# Fitting a nanobody to a helical face of Cmr5

A helical surface with exposed aromatic rings among polar and charged side chains poses an awkward problem: a binder must cover the rings closely without leaving their neighbours buried and unpaired. The site here was such a surface on Cmr5, a protein of bacterial type III-B CRISPR systems.

Target sequence: MTTRTESQQTLDQRRAQHAWQAIEKLDRFSNQQRDEYAREAKKLPVRIMASGLGQALAFICAKASDKKETLSQLHRDLTDWVLNGRGLKGAAPESLLQSVFRGDADFMRRATNEVLAYLQWLNRFAEAKGLGKSND

Starting nanobody: EVQLVESGGGLVQPGRSLTLSCAASGFINDDDIMGWYRQAPGKQRELVAMIFDTLPLTADSVKGRFTISRDNAKNSIYLQMNSLRPEDTALYYCAAWIDSGLSGTDYWGQGTQVTVSS

This is the structural model for those sequences.
Amino acid sequence: MTTRTESQQTLDQRRAQHAWQAIEKLDRFSNQQRDEYAREAKKLPVRIMASGLGQALAFICAKASDKKETLSQLHRDLTDWVLNGRGLKGAAPESLLQSVFRGDADFMRRATNEVLAYLQWLNRFAEAKGLGKSND
Amino acid sequence: EVQLVESGGGLVQPGRSLTLSCAASGFINDDDIMGWYRQAPGKQRELVAMIFDTLPLTADSVKGRFTISRDNAKNSIYLQMNSLRPEDTALYYCAAWIDSGLSGTDYWGQGTQVTVSS
Repeated sequence: MTTRTESQQTLDQRRAQHAWQAIEKLDRFSNQQRDEYAREAKKLPVRIMASGLGQALAFICAKASDKKETLSQLHRDLTDWVLNGRGLKGAAPESLLQSVFRGDADFMRRATNEVLAYLQWLNRFAEAKGLGKSND
Repeated sequence: EVQLVESGGGLVQPGRSLTLSCAASGFINDDDIMGWYRQAPGKQRELVAMIFDTLPLTADSVKGRFTISRDNAKNSIYLQMNSLRPEDTALYYCAAWIDSGLSGTDYWGQGTQVTVSS
């Protein structure tokens, strides 16, 4: 018999809820901006598998400095989930990229696994809302 | 393999309530995702609510008015729609995602019409 409240959700339910809220908050952006966020989020697992979490985040942050507010938001959503939601102790609590840069191998491994798990939900919800489609 | 059959649509007056049901035939795991979409005339299909296991996720546009629930014994989900408005008029579809990963398989029902009009 499972008696569950919001405070007693499983870890995966907490990931899903956070990702849902991240996607819902995109309503403040234009359609083009939301599609930009979704397309970069969809690419991110492949970038992580190819080059590791640090390089993948660095590419996102570099693109964000070209006035792409949505990519800054993507980095903030990942930062918030990993450091505040999941609660991994990062050396730079406001930046996942900086925490990865300053962290040890154990932090890197845990953050990578958590980002990949979170992105599964984020991308599922983006897809369910029809974000990132070329004809949209 | 999986079939989804919606029911419970109809014509109702503004401010009234309606409960949609979606019965699944075939195998659905407890951790598979099911949900409701709607499509109004001339508009794109929009996501209304999803349920993952026991976790309901509701679009902000209907939050507080619509509630999704699941009965695993009946292999069914429900959408309780309260305080209905004319803008809720749409064809409502049940959907299921088998294997909740990024490449999960999508199944769709035929839809049930909800019309909110005086």

All structures and binding effects described here were computed, and only experiments could confirm them. Numbering runs sequentially along each chain and follows no antibody scheme.

In the starting model, the binder's CDR2 residues M50 and L57 lay against target W20 and F125, while its I33 and F52 met target W121. Framework residues Y37 and L47 covered target A128, and W97 of CDR3 rested on target R124.

## Step 1: L102->Q

L102->Q, in CDR3, left the ranking essentially unchanged and was not kept. The leucine had leaned on target Q120, whereas the glutamine found no lasting partner. That contact apparently contributed little.

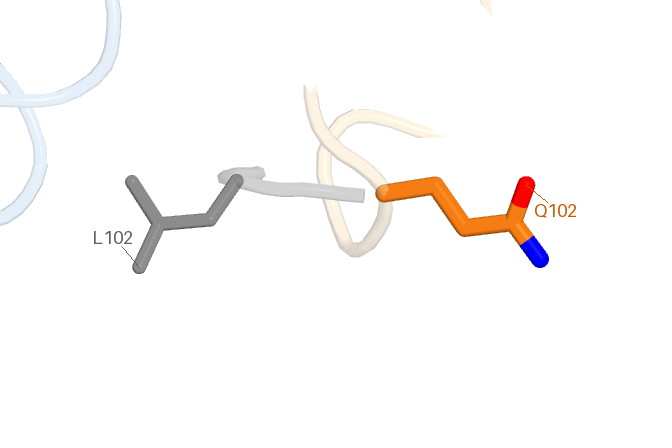
L102->Q, with the old binder laid onto the new pose and no target residue near enough to draw; close-ups show the old side chain gray, the new one orange and target residues blue. Dashes in these pictures mark polar contacts in a single prediction; the discussion ignores those that don't recur across predictions.

## Step 2: M50->A

M50->A, in CDR2, was predicted to destabilize the complex severely, so methionine stayed. Its long, flexible side chain had spanned target W20, F125 and A128, and with alanine the binder could not be placed reliably. A lone methyl group probably left a hollow in the middle of the hydrophobic interface.

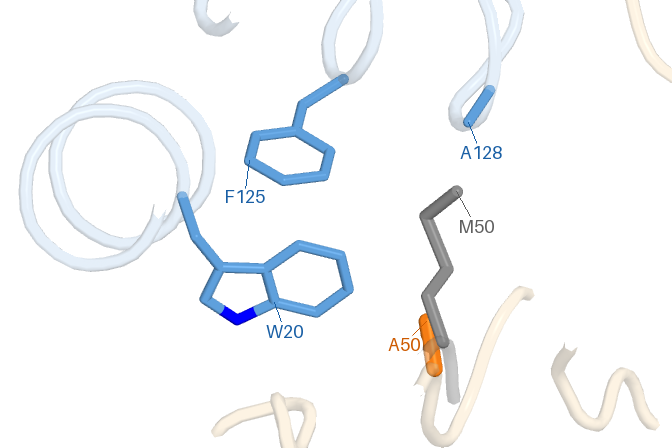
M50->A, with target W20, F125 and A128.

## Step 3: I33->L

With I33->L in CDR1, the design ranked far higher and became the running best. Isoleucine had met only target W121; leucine kept that contact and also reached target R124. The two are isomers, so this was a matter of shape. Moving the branch one carbon away from the backbone presumably let the side chain settle better against the indole and the neighbouring arginine.

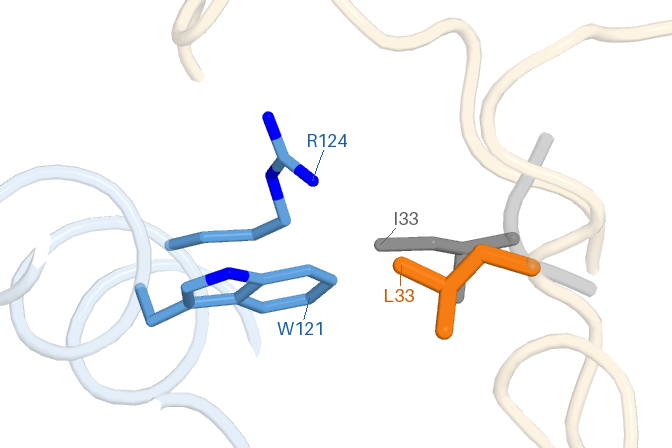
I33->L, beside target W121 and R124.

## Step 4: A59->N

The CDR2 edit A59->N ranked lower and was dropped. Alanine had only grazed target W20 and E24, and asparagine did the same while also brushing K129. The larger amide may have given up some solvation without earning a hydrogen bond, although such faint contacts did not settle the cause.

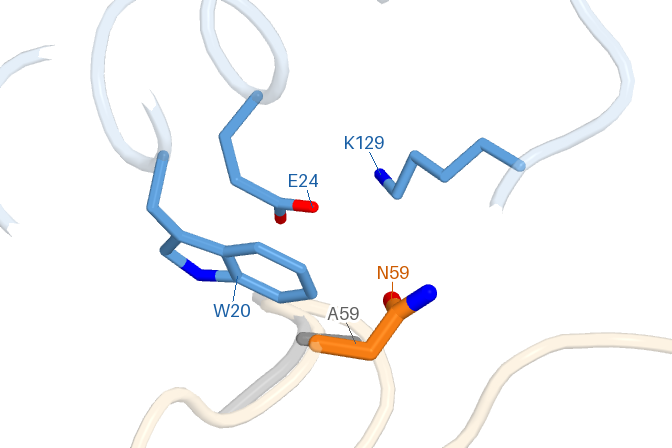
A59->N, with target W20, E24 and K129.

## Step 5: F52->L

F52->L, also in CDR2, was predicted to destabilize the complex, and the running best stood. Phenylalanine had lain against both Q13 and W121 of the target, but leucine held only W121. The broad ring seemed better able to bridge these two helical segments.

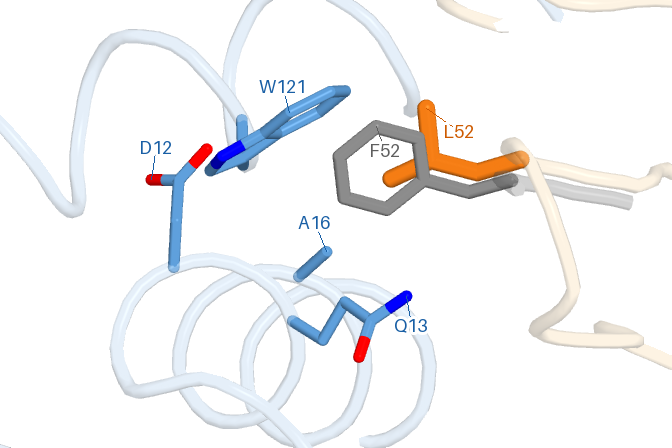
F52->L, with target D12, Q13, A16 and W121.

## Step 6: F52->H

At the same position, F52->H ranked far lower and was discarded. Like leucine, histidine retained target W121 and lost Q13, so the contacts alone did not explain the larger penalty. A polar imidazole is costlier to bury, which suggested that hydrophobicity mattered more here than simply having a ring.

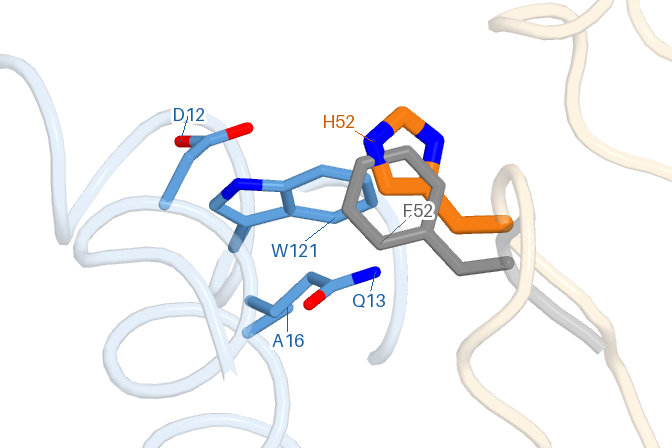
F52->H, with target D12, Q13, A16 and W121.

## Step 7: L33->Y

A large destabilization was predicted for L33->Y, so CDR1 kept its leucine. That residue had fitted against target W121 and R124, whereas the tyrosine variant gave no trustworthy model of the complex. A space that distinguished leucine from isoleucine was probably too tight for a rigid phenol.

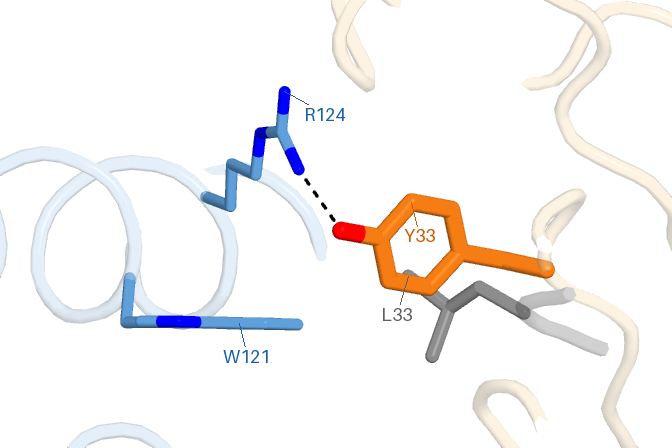
L33->Y, beside target W121 and R124.

## Step 8: D31->T

D31->T, in CDR1, ranked higher and joined L33 in the running best. Neither aspartate nor threonine touched the target consistently, so the contacts offered no explanation. Removing a negative charge or altering the loop's conformational preferences might have helped indirectly.

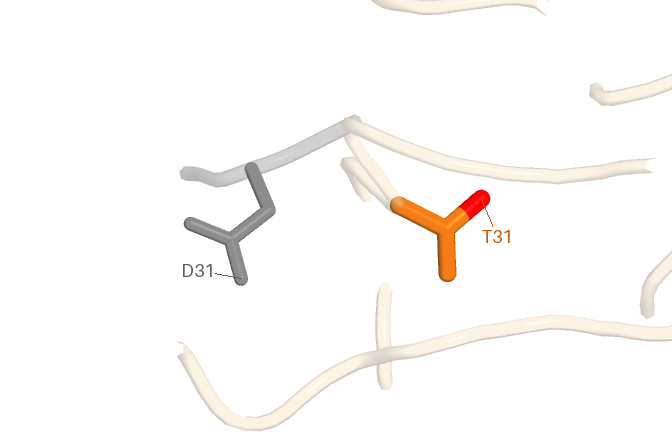
D31->T, with the old binder laid onto the new pose and no target residue close enough to draw.

## Step 9: T54->S

The CDR2 edit T54->S made no appreciable difference to the ranking, and threonine was retained. Although T54 had hydrogen-bonded to target Q13 in the starting model, by now it merely skimmed target T3 and Q13. Serine skimmed Q13 alone, and the missing methyl group appeared to have done little work.

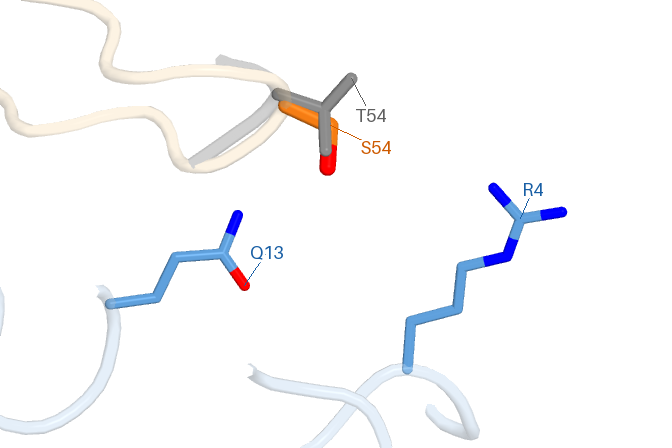
T54->S, with target R4 and Q13.

## Step 10: L57->Y

L57->Y, in CDR2, was predicted to destabilize the complex greatly and was not carried forward. Leucine had nestled against target W20 and F125; with tyrosine, no dependable binding arrangement emerged. Aromatic neighbours do not guarantee room for another ring, and the extra length or the hydroxyl probably could not be accommodated.

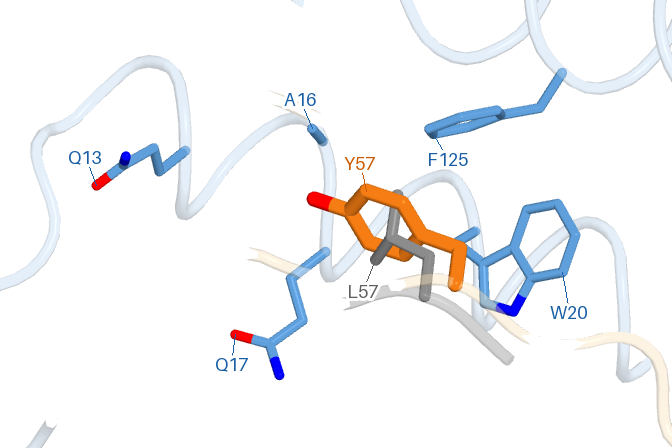
L57->Y, with target Q13, A16, Q17, W20 and F125.

## Step 11: D99->Y

D99->Y, in CDR3, was predicted to stabilize the complex and entered the running best. Aspartate had lacked a steady partner, but tyrosine lay against target R124, plausibly because a flat ring suits an arginine's aliphatic stem and planar, charged head.

Nearby contacts shifted too. Binder L33 exchanged target R124 for F125, and binder W97 gained target E127 and A128. The benefit may have come from this wider repacking as well as from the tyrosine itself.

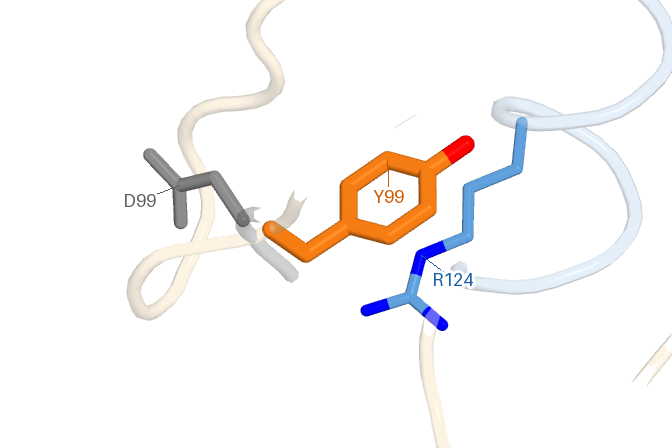
D99->Y, beside target R124.

## Step 12: N29->S

With N29->S in CDR1, the design ranked about level with the running best, which stayed as it was. Neither side chain engaged the target steadily, as fitted a mild polar exchange outside the interface.

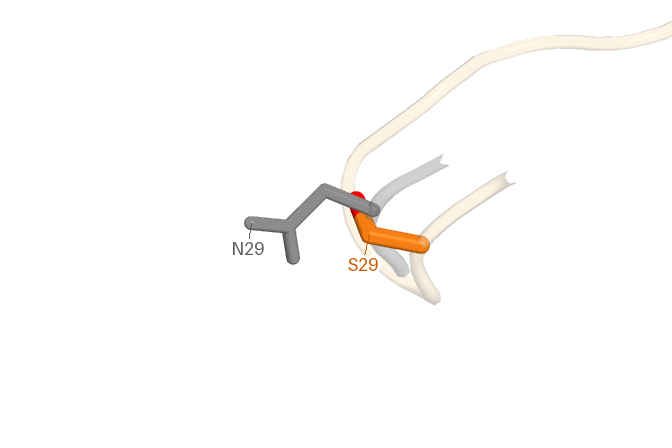
N29->S, with no target residue near enough to draw.

## Step 13: D53->S

D53->S, in CDR2, ranked far lower and was set aside. Both residues made only glancing contact with target Q13, which could hardly account for the fall. However, binder M50 lost its contact with target F125. The aspartate may have supported the CDR2 conformation that presented the hydrophobic side chains, though the contacts did not show how.

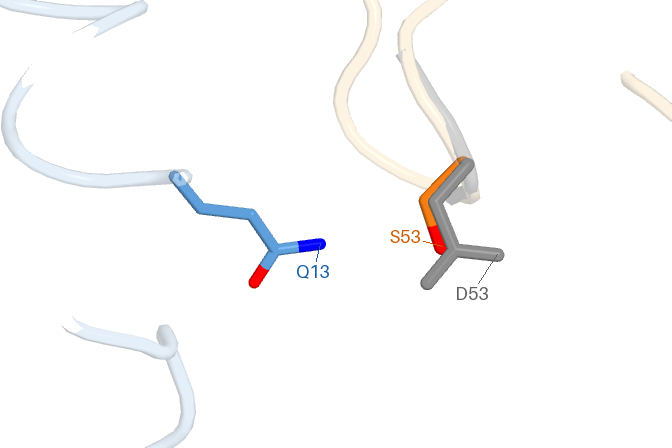
D53->S, beside target Q13.

## Step 14: F52->L

Tried again with T31 and Y99 in place, F52->L ranked about the same as the running best, and phenylalanine stayed. The ring had touched target Q13, A16 and W121. Leucine kept only W121, and binder M50 also drew away from target F125 and A128.

These losses did not explain a neutral result. Perhaps the intervening edits had made the design less dependent on the ring than in step 5; in any case, the same edit fared differently in a different background.

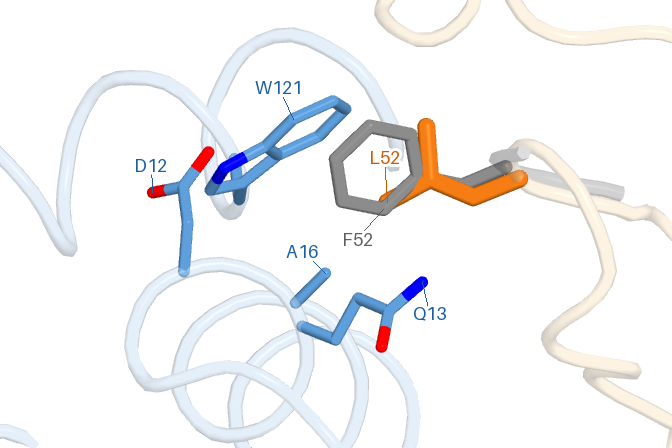
F52->L, with target D12, Q13, A16 and W121.

## Step 15: Y99->R

The ranking fell with Y99->R, so CDR3 kept its tyrosine. Arginine gave up the contact with target R124 and formed no stable replacement. Binder L33 and W97 returned to R124 while losing target F125 and A128, respectively, and binder F52 lost target A16. Repulsion between arginines may have contributed, but aspartate had also ranked below tyrosine, so loss of the ring's packing was the simpler reading.

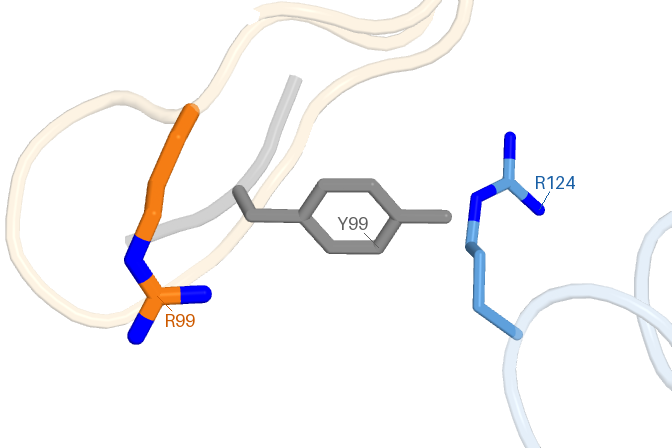
Y99->R, beside target R124.

## Step 16: L57->D

L57->D, in CDR2, was predicted to be strongly destabilizing and was rejected. Where leucine had covered target W20 and F125, aspartate left the binder's placement uncertain. Burying a short carboxylate against those rings would probably cost hydration as well as packing. Together with the tyrosine result, this pointed to a need for a medium-sized nonpolar side chain.

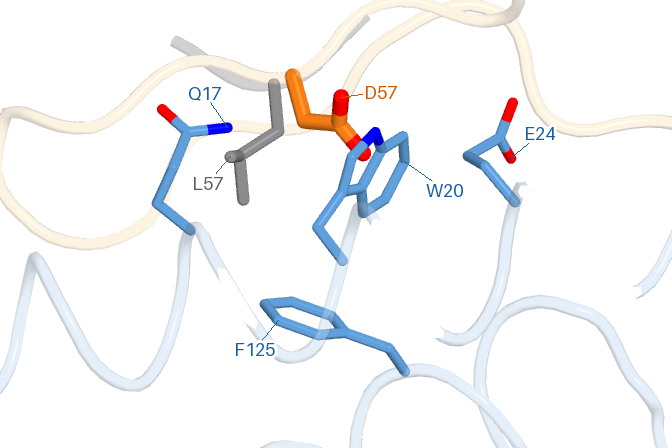
L57->D, with the variant laid onto the earlier design's pose and target Q17, W20, E24 and F125 drawn.

## The final design and what the predictions favor

The best design overall carried I33->L + D31->T + D99->Y. It ranked far higher than the start, and its interface was predicted with confidence.

Final sequence: EVQLVESGGGLVQPGRSLTLSCAASGFINDTDLMGWYRQAPGKQRELVAMIFDTLPLTADSVKGRFTISRDNAKNSIYLQMNSLRPEDTALYYCAAWIYSGLSGTDYWGQGTQVTVSS

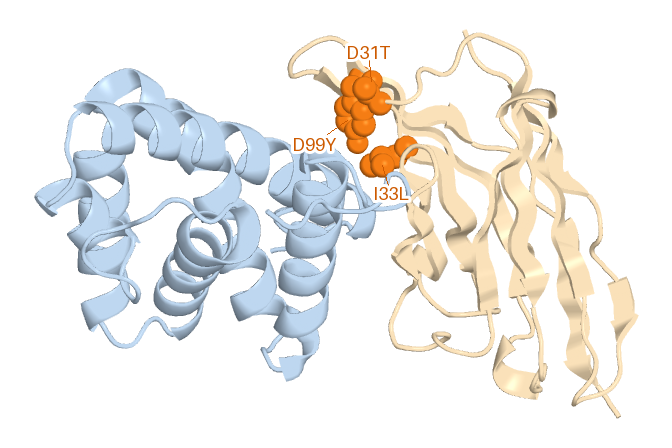
The whole final complex, with the target pale blue, the binder pale orange and side chains that differ from the start as orange spheres.

The predictions favored a closely fitted hydrophobic cover for the target's rings: binder L33 against W121 and F125, the long M50 across W20, F125 and A128, and L57 against W20 and F125. Binder position 52 preferred a hydrophobic residue beside target W121, with phenylalanine more dependable than leucine. At position 99, a tyrosine against target R124 did better than either charged residue tried. Aspartate at 53 and threonine at 31 were also favored, for less evident reasons.

Binder Y37, L47, L55 and W97 supplied the surrounding packing. Y37 also hydrogen-bonded to the backbone of target A128, and the backbones of binder T58 and D60 bonded to target W20 and E24, despite the like charges of D60 and E24. None of these binder positions was varied, so their preferences remained untested.

Above all, the predictions favored keeping the central side chains nonpolar and well matched in size, and avoiding a bulky ring at 33 or 57, a charge at 57, truncation at 50, histidine at 52 and serine at 53.